# An antibody Fv against a PqqD family chaperone

The target was the PqqD family peptide modification chaperone from Candidatus Aenigmatarchaeota archaeon.

Target sequence: MLENKKPLLAKNLKIIEYVGILYATFDGERIWEIDRGTYAVMRMCDGKKTVKEIAKEIAEKIDSTVEDVLPTLERILTDLEKHKFITFL

Starting Fv, numbered sequentially along each chain: VH: EVQLVESGGGLVQPGGSLRLSCAASGFTFSSSEMHWVRQAPGKGLEWVAGINIGDGSTYYADSVKGRFTISADTSKNTAYLQMNSLRAEDTAVYYCARAATVENLQLAYWGQGTLVTVSS VL: DIQMTQSPSSLSASVGDRVTITCRASQDIDIHLAWYQQKPGKAPKLLISWVIFLRSGVPSRFSGSGSGTDFTLTISSLQPEDFATYYCQQDYSLPLTFGQGTKVEIK

The two are predicted to dock like this:
């Protein structure tokens, strides 16, 4: 299950803010708009915490449960991996 | 099982007073942040007041400052809204709600509401 | 105070339609945005916390996104039980403020 993997943000990914909007890019030519919720998740992807541990931190801050947070978190992380913004260790 | 049950609503004349109660169960009341949100008939949601029960801090919307007082009684697990000098525009369903945490004030739990009608 | 402006005020849609509701904050509120669903005669129900996180029991057809001032709620395939009024709410600062609501009606 994905929940036991440790997501790590790609070290060559750059995050740029322009006129209040966040963008991700590797080379400055292709850019992707990043919403603020996704960016908060990306900042937690340190290669040390498991997906389940990240879900627990989020759940505690919003008075939710790991069970309720995991589906959204896993969907986001899967999409980030598809774009190569993270890898799973 | 978090439950919030409002009571104390009713019909009151302008200039009158009412006290609303919110009986709470299913969570640690003494460390919670409780809020009142109202909804006038056919209208949207308007935040009214909040209390951090743990430190006693209280907060009010400008529209109610000086007229409404929020309080809590931890021995009864109950929050209160004392409403004085009531006006017609205070007519609404009043909901009590519990914030997700003291740092994150999304309103995770709501009561069913109690109707306050201010009319001559 | 932070003003929250929703668009549209109402919309008509059919079962199966994709519905998008927008909410604009008068200043950057980072991730401090929640969405609520309210049906007639009922209390609001918290749907989404922190822009994107679905609350307990909320179906996966609901999703959220946002840029710090501009936020969206999307229902990917509208179901009969989704006809309701939706509110955004900021909790970046007091006073807590809500959008004026978006009523989603049957076409």
């Amino acid at each position: 299950m994905l929940e036991n993997k440790k997501p790590l943000l790609a070290k060559n990914l750059k995050i740029i803010e322009y006129v209040g909007i966040l963008y991700a890019t590797f080379d400055g030519e292709r850019i992707w708009e990043i919403d603020r919720g996704t960016y908060a998740v990306m900042r937690m992807c340190d290669g040390k915490k498991t997906v389940k541990e990240i879900a627990k931190e989020i759940a505690e801050k919003i008075d939710s449960t790991v069970e309720d947070v995991l589906p959204t978190l896993e969907r986001i992380l899967t999409d980030l991996e598809k774009h190569k913004f993270i890898t799973f260790l | 099982e978090v439950q919030l049950v409002e009571s104390g609503g009713g019909l009151v004349q302008p200039g009158g007073s009412l006290r609303l109660s919110c009986a709470a169960s299913g969570f640690t009341f003494s460390s919670s942040e409780m809020h009142w949100v109202r909804q006038a008939p056919g209208k949207g949601l308007e935040w009214v007041a909040g209390i951090n029960i743990g430190d006693g801090s209280t907060y009010y919307a400008d529209s109610v400052k000086g007229r409404f007082t929020i309080s809590a009684d931890t021995s009864k697990n109950t929050a209160y809204l004392q409403m004085n000098s009531l006006r017609a525009e205070d007519t609404a369903v009043y909901y009590c709600a519990r914030a997700a945490t003291v740092e994150n004030l999304q309103l995770a739990y709501w009561g069913q509401g109690t109707l306050v009608t201010v009319s001559s | 105070d932070i003003q929250m402006t929703q668009s549209p005020s109402s919309l008509s849609a059919s079962v199966g339609d994709r519905v998008t509701i927008t909410c604009r904050a008068s200043q950057d509120i980072d991730i401090h945005l929640a969405w609520y669903q309210q049906k007639p005669g009922k209390a609001p129900k918290l749907l989404i916390s922190w822009v994107i996180f679905l609350r307990s029991g909320v179906p996966s057809r609901f999703s959220g996104s946002g840029s710090g001032t501009d936020f969206t709620l999307t229902i990917s395939s509208l179901q009969p039980e989704d006809f309701a009024t939706y509110y955004c709410q900021q909790d970046y600062s007091l006073p807590l403020t809500f959008g004026q609501g978006t009523k989603v009606e049957i076409k």

All structures and outcomes here came from computed predictions of the interface, not from measurements of binding.

## The VL loops and the target helices

Round 1 made the substitution VL L54P in CDR-L2, and the variant ranked about the same as the starting design. The leucine had only grazed target D68 and T72, whereas the proline rested against T72. Proline restricts the backbone and lacks an amide hydrogen, but this loop appeared to accept it with no clear gain or cost. The starting design remained the template, the best design so far and the one on which the next round was built.

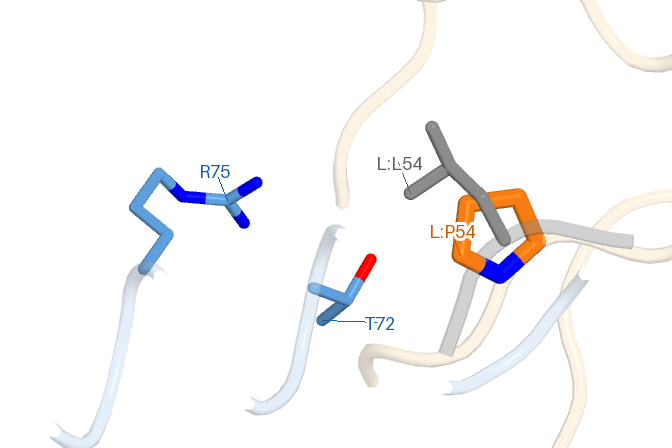
VL L54P near target T72 and R75, with the old side chain in gray, the new one in orange and the target residues in blue. In every panel, a dashed line is a polar contact in that particular model; some don't hold up in repeat predictions, and the text doesn't count them.

Round 2 combined VH S57N, VL I31W and VL L54P, and the predicted effect was positive. In CDR-L1, VL I31 had leaned on target R36, while the tryptophan lay farther along the same helix, against Y39, A40 and R43. A broad indole ring can cover a small residue such as alanine and still reach the aromatic and arginine side chains around it, which may be why it suited this surface.

VL P54 again met target T72, and VH position 57 in CDR-H2 had no lasting contact as either serine or asparagine. In CDR-H3, VH A100 shifted from target I62 to D63, VH N104 added packing against target K61, and VH Q106 reached target I62. The tryptophan was a plausible source of the gain, but this round alone could not separate the substitutions. All three were carried forward in the new template.

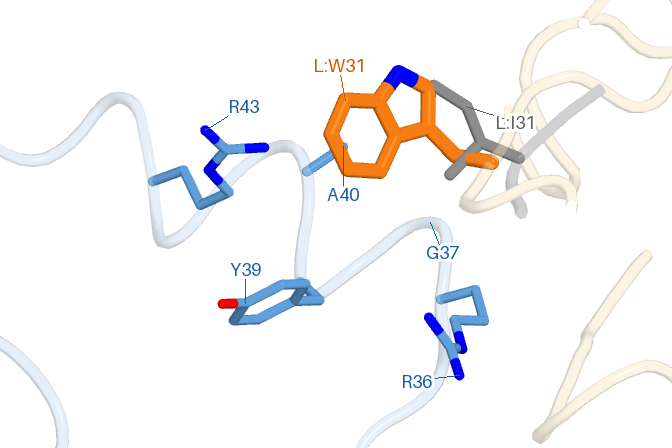
VL I31W beside target R36, G37, Y39, A40 and R43.

## The middle of CDR-L2

In round 3, VL V51E made the design far less likely to bind, by the model. The valine had sat just within reach of target D35 and G37. With glutamate, the complex could not be modelled with confidence, so there were no new contacts to examine. One reasonable inference was that a longer, negatively charged side chain fitted poorly so close to the target's D35 carboxylate. The template kept its valine.

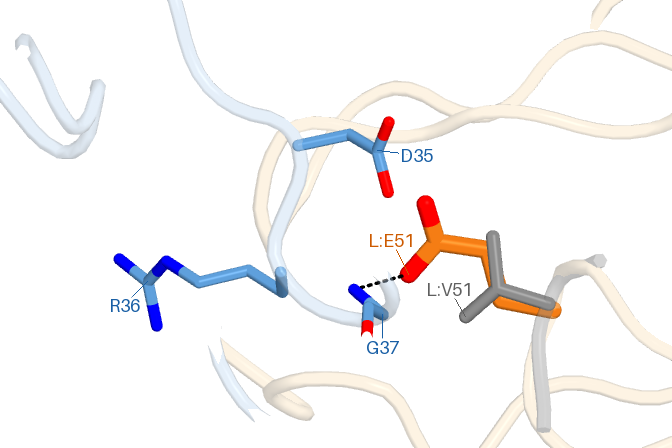
VL V51E with target D35, R36 and G37.

Round 4 tried VL F53W, which ranked far worse than the template. The phenylalanine had occupied a largely hydrophobic pocket among the target helices, lined by V41, I58, I62, V69, T72 and L73. The tryptophan variant had no reliable placement on the target. Both residues are aromatic, but the fused rings of tryptophan need more room, and a pocket enclosed by helices may have had little to spare. The substitution was dropped.

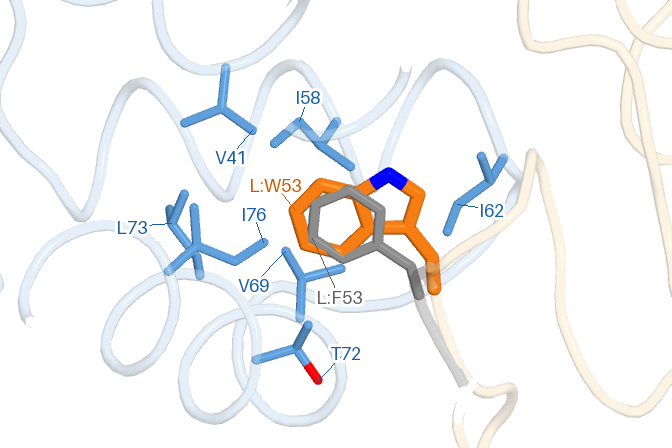
VL F53W among target V41, I58, I62, V69, T72, L73 and I76.

Round 5 brought together VL I52F, F53Y and S56N, with a strongly negative predicted effect. In the template, VL I52 lay against target G37 and I76, VL F53 filled its pocket, and VL S56 only brushed target D68. The model found no convincing arrangement for the variant. A rigid ring at VL position 52 could have crowded the close approach to the target's glycine, and the tyrosine could have pushed a hydroxyl into nonpolar surroundings. Neither idea was tested separately, and none of the substitutions was kept.

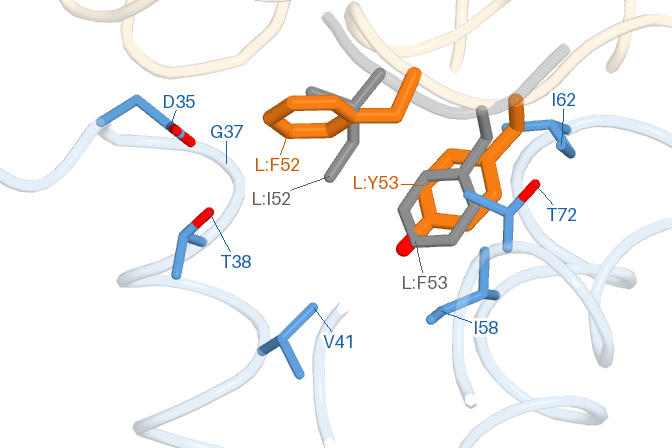
VL F53Y and I52F with target D35, G37, T38, V41, I58, I62 and T72.

## CDR-L1 and the helix from target R36 to R43

Round 6 paired VH L105G with the reversions VL W31I and P54L, and the result ranked worse. Back at VL position 31, isoleucine touched target R36 and A40 but did not reach Y39 or R43 as the tryptophan had. VL L54 only skimmed target D68 and T72, where the proline had rested on T72. VH position 105 in CDR-H3 made no consistent contact before or after.

Elsewhere, packing was lost between VH Q106 and target I62, VL W50 and target A40, and VL F53 and target V41, although VL S56 gained a hydrogen bond to target D68. The pattern suggested a looser fit without showing which substitution caused it. The template was unchanged.

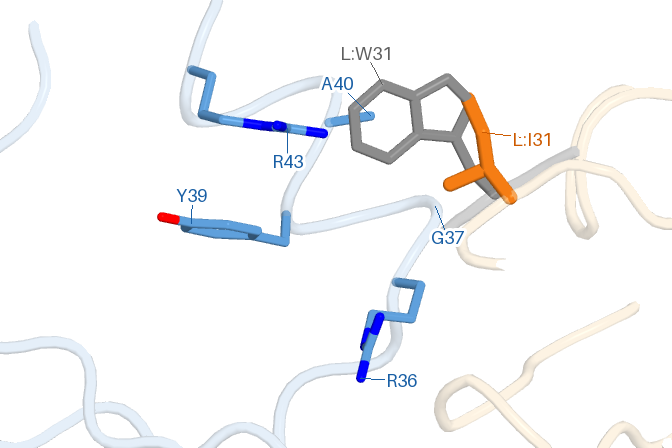
VL W31I alongside target R36, G37, Y39, A40 and R43.

Round 7 made VL W31I alone, and by the model this variant was less likely to bind. Contact with target Y39, A40 and R43 again gave way to contact with R36 and A40. VL W50 came away from target A40, VH Q106 left target I62, and VH A100 moved from target D63 back to I62. New hydrogen bonds from VH Y109 to target D63 and from VL S56 to target D68 did not make up the difference.

This comparison isolated the tryptophan and supported a role for it in the gain of round 2, probably through wider coverage of the helix. VL W31 stayed in the template.

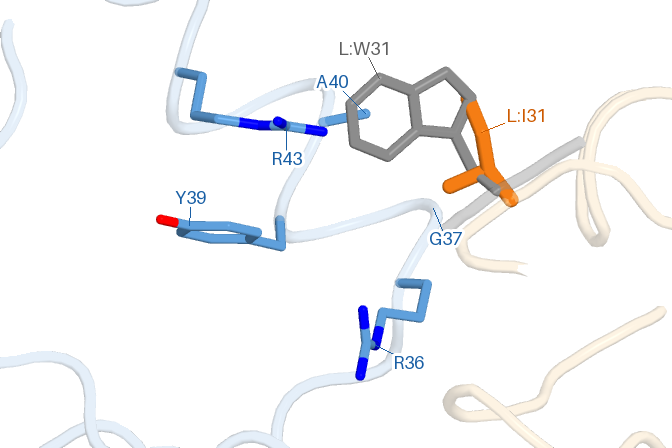
VL W31I shown with target R36, G37, Y39, A40 and R43.

For round 8, which combined VL D30G, W31M and F53E, the predicted effect was large and negative. In the template, VL D30 formed a salt bridge with target R36, VL W31 covered target Y39, A40 and R43, and VL F53 sat in the hydrophobic pocket. No trustworthy complex emerged for the variant. Burying a carboxylate among nonpolar residues is usually costly, but glycine also removed a charge partner for target R36, and methionine offered less flat surface than tryptophan. Any of these could have contributed, and all were discarded.

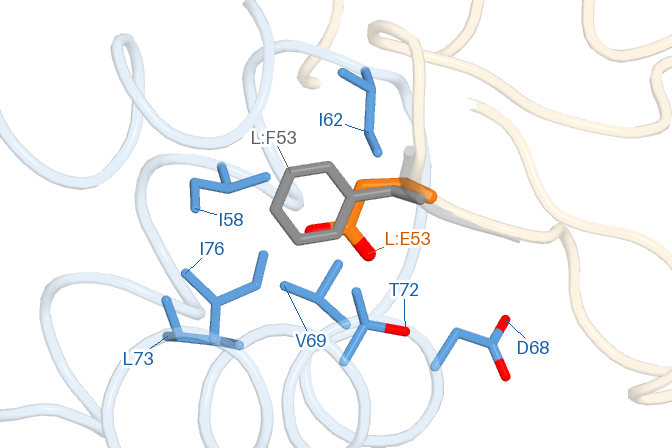
VL F53E, with the variant laid onto the template's pose, near target I58, I62, D68, V69, T72, L73 and I76.

## CDR-L2 together with CDR-H3

Round 9 introduced VL W50F, P54R and R55E, and the design ranked far worse. VL W50 had spread across target A40, I58, K61 and I62, and VL P54 had touched target T72. VL R55 had donated hydrogen bonds to the backbone of target I62 and D63 while lying against S64.

The variant's position was too uncertain for its contacts to be read. Chemically, phenylalanine covers less area than tryptophan, and arginine adds bulk and charge where proline was compact. Glutamate cannot replace arginine as a hydrogen bond donor, and it might also have been repelled by target D63. Their separate effects were unknown, and the template stood.

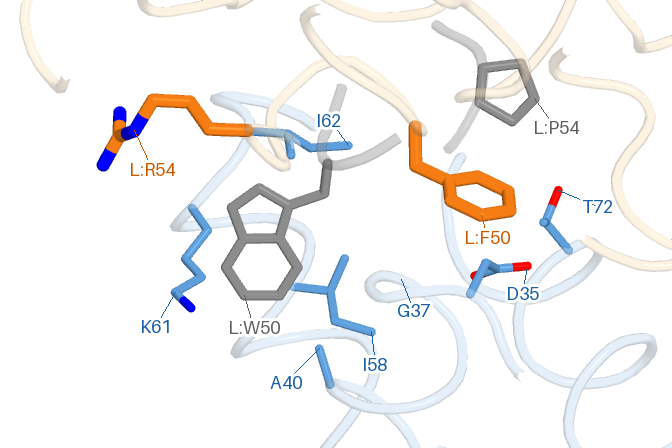
VL W50F and P54R with target D35, G37, A40, I58, K61, I62 and T72.

With VH R98M, VL W31L and VL R55Q, round 10 gave a design that the model judged far less likely to bind. VH R98, at the base of CDR-H3, had formed a salt bridge with target D63, and VL R55 had held the backbone of target I62 and D63. Their replacements took positive charge away from this acidic spot, while leucine was a smaller substitute for the indole on target Y39, A40 and R43. The variant could not be placed dependably, so these remained possible causes only. Nothing was carried forward.

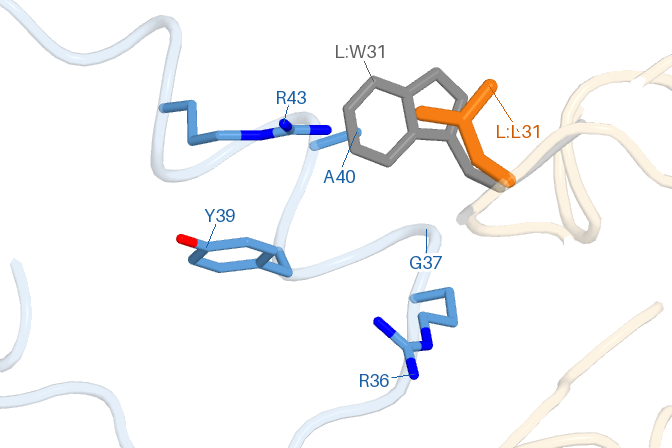
VL W31L next to target R36, G37, Y39, A40 and R43.

Round 11 consisted of VH V102R, VL V51G and VL I52L, and its predicted effect was strongly negative. VH V102 in CDR-H3 had made no persistent contact, VL V51 had lightly touched target D35 and G37, and VL I52 had fitted against target G37 and I76. The model did not settle on a binding mode for the variant. Valine and isoleucine branch close to the backbone and limit its motion, so replacing both may have disturbed the shape of CDR-L2. An effect of the new VH arginine could not be excluded, and the template was retained.

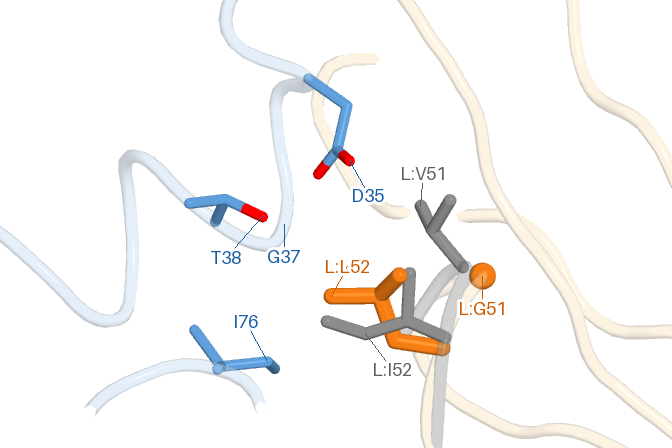
VL I52L and V51G near target D35, G37, T38 and I76.

## The inner side of CDR-L1

Round 12 made the conservative substitution VL I29V, which ranked better than the template. Neither residue had a stable contact with the target. The differences appeared in the VL framework, where the backbone of G68 gained a hydrogen bond to target R36 and VL F71 packed against the same arginine. Position 29 commonly points into the VL domain and anchors CDR-L1, so a slightly smaller side chain may have let the loop and framework settle around target R36. That link was indirect and only inferred. The variant became the template.

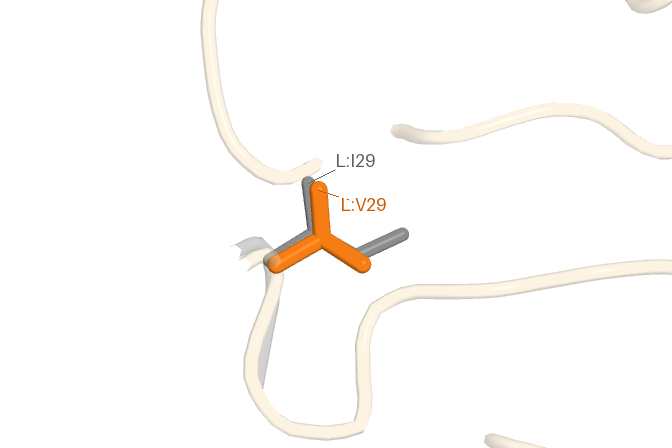
VL I29V, with no target residue close enough to be drawn.

## The surface around target K61, I62 and D63

In round 13, VH N104W in CDR-H3 ranked far worse. The asparagine had both packed against target K61 and hydrogen bonded to its backbone, and the tryptophan kept only the packing. Contacts also disappeared between VL W31 and target Y39, VL V51 and target G37, and VL F53 and target I62. Hydrogen bonds formed from VH Y109 to target D63 and from VL S56 to target D68, but they did not compensate. The large ring seemed to cost a well-placed polar contact and shift the rest of the Fv, and VH N104 was kept.

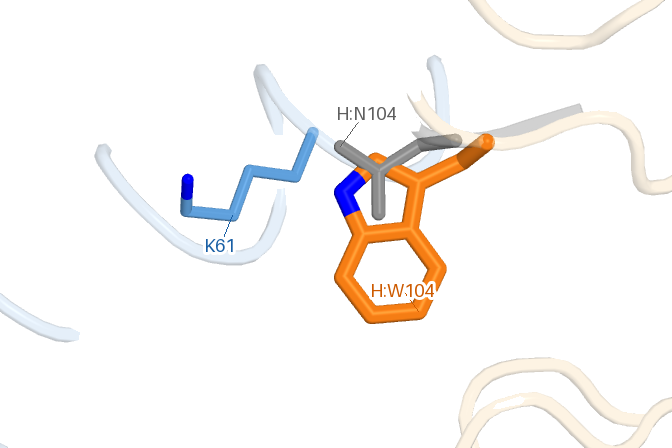
VH N104W beside target K61.

VL R55V, the substitution in round 14, left the design far less likely to bind according to the model. The arginine had reached from CDR-L2 to hydrogen bond with the backbone of target I62 and D63 and had lain against S64. Valine, short and nonpolar, managed only a glancing contact with target S64. Once again, new hydrogen bonds from VH Y109 to target D63 and from VL S56 to target D68 accompanied a poorer result. Backbone carbonyls at the end of a helix often lack partners, which may explain the preference for a long, positively charged donor here. The arginine stayed.

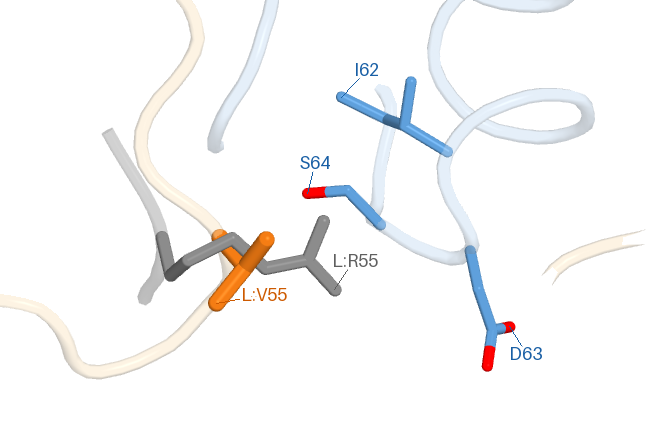
VL R55V with target I62, D63 and S64.

Round 15 tested VL F53M, and the predicted effect was strongly negative. Where phenylalanine had nestled among target V41, I58, I62, V69, T72 and L73, methionine produced no credible complex. Hydrophobic character alone was evidently not enough. Read together with round 4, this suggested that the pocket selected for shape, since neither a flexible chain nor a larger ring could stand in for the flat phenyl group. The template kept VL F53.

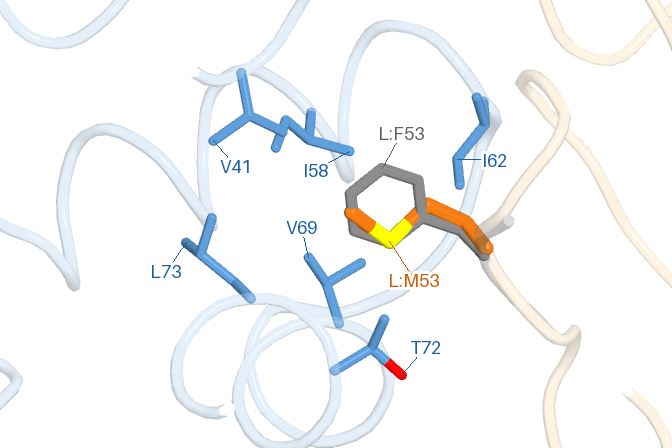
VL F53M among target V41, I58, I62, V69, T72 and L73.

Round 16 introduced VH Q106I in CDR-H3, making the design more likely to bind, by the model. In this template the glutamine made only marginal contact with target I62, whereas the isoleucine packed against it. A branched hydrocarbon was plausibly a better neighbor than a polar amide for that side chain, which VL W50 and F53 already flanked.

VH Y109 gained a hydrogen bond to target D63, and VL I52 reached target T72. VL R55 formed a salt bridge with target D63 while losing its hydrogen bond to the I62 backbone, and VL F53 lost touch with target L73. The benefit may therefore have come partly from this wider adjustment. VH I106 was carried into the template.

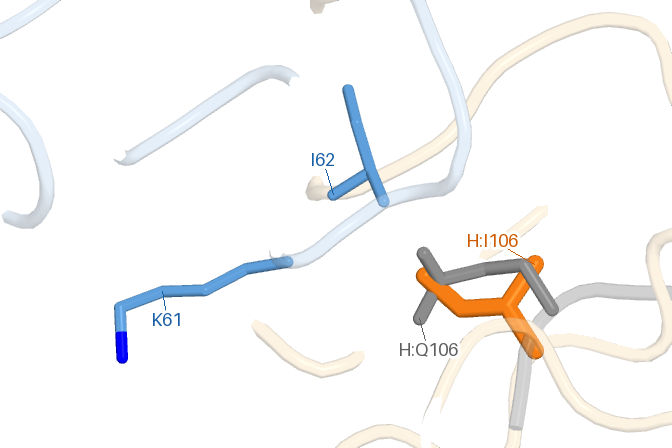
VH Q106I near target K61 and I62.

## The flanks of CDR-L2

The round 17 variant, VL W50E, ranked far worse. Tryptophan had covered target I58, K61 and I62, but glutamate touched only I62 and formed no salt bridge with the nearby lysine. The salt bridge from VL D30 to target R36 was also lost, as was the packing of VL W31 on target Y39 and of VH A108 on target D63. VL R55 regained its hydrogen bond to the backbone of target I62. Despite the lysine, this patch appeared to reward broad nonpolar coverage more than an opposite charge, and the substitution was not kept.

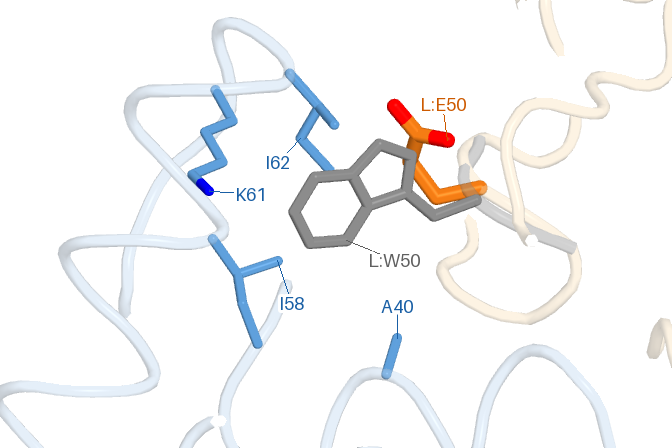
VL W50E with target A40, I58, K61 and I62.

Round 18 made VL S56N, and the predicted effect was neutral. The serine had hydrogen bonded to target D68, while the asparagine simply rested against it. That bond had come and gone in earlier rounds without tracking improvement, as might be expected of a peripheral contact competing with water. The result also hinted that VL S56N was not the main problem in round 5, although the template had changed since then. The serine was retained.

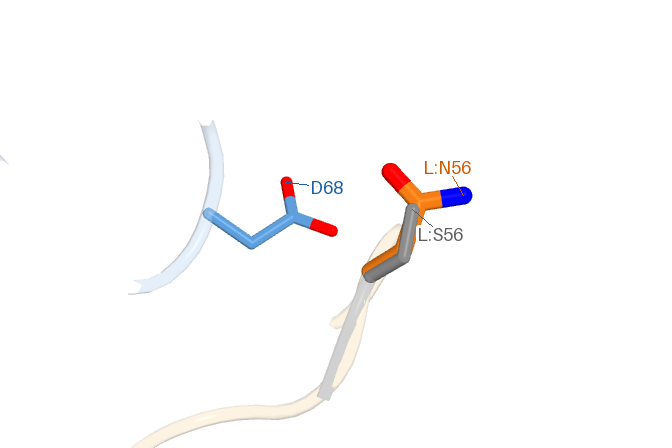
VL S56N beside target D68.

## The interface as a whole

The best design was the template from round 16, which ranked far better than the start and had a confidently predicted interface. It carried VH S57N and Q106I together with VL I29V, I31W and L54P.

Final Fv: VH: EVQLVESGGGLVQPGGSLRLSCAASGFTFSSSEMHWVRQAPGKGLEWVAGINIGDGNTYYADSVKGRFTISADTSKNTAYLQMNSLRAEDTAVYYCARAATVENLILAYWGQGTLVTVSS VL: DIQMTQSPSSLSASVGDRVTITCRASQDVDWHLAWYQQKPGKAPKLLISWVIFPRSGVPSRFSGSGSGTDFTLTISSLQPEDFATYYCQQDYSLPLTFGQGTKVEIK

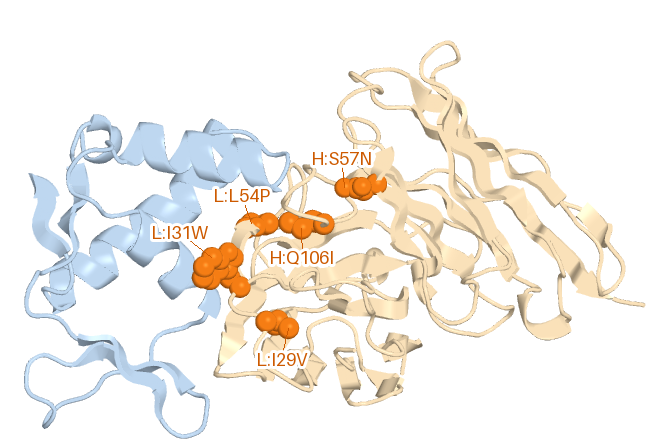
The whole final complex, with the target in pale blue, the binder in pale orange and the side chains that differ from the start as orange spheres.

The predictions favored a hydrophobic center built on CDR-L2. It had phenylalanine at VL 53 in the pocket between the target helices, tryptophan at VL 50 over target I58, K61 and I62, and isoleucine at VH 106 against target I62. VL V51 and I52 lay close to target G37, although VL I52 was never changed alone.

Along the helix from target R36 to R43, the model preferred tryptophan to isoleucine at VL 31, and valine to isoleucine at the noncontacting VL 29. Target R36 was held by salt bridges from VL D28 and D30 and by the VL framework residues G66, G68 and F71, contacts that were not tested individually. Around target K61 and D63, the predictions favored side chains able to donate hydrogen bonds to the backbone, namely asparagine at VH 104 and arginine at VL 55, with the arginine also pairing with the charge of target D63.

There was some latitude at VL 54, for leucine or proline, and at VL 56, for serine or asparagine. The predictions argued against glutamate at VL 50 or 51, a larger ring or a flexible chain at VL 53, a bulky aromatic at VH 104, and a short nonpolar residue at VL 55.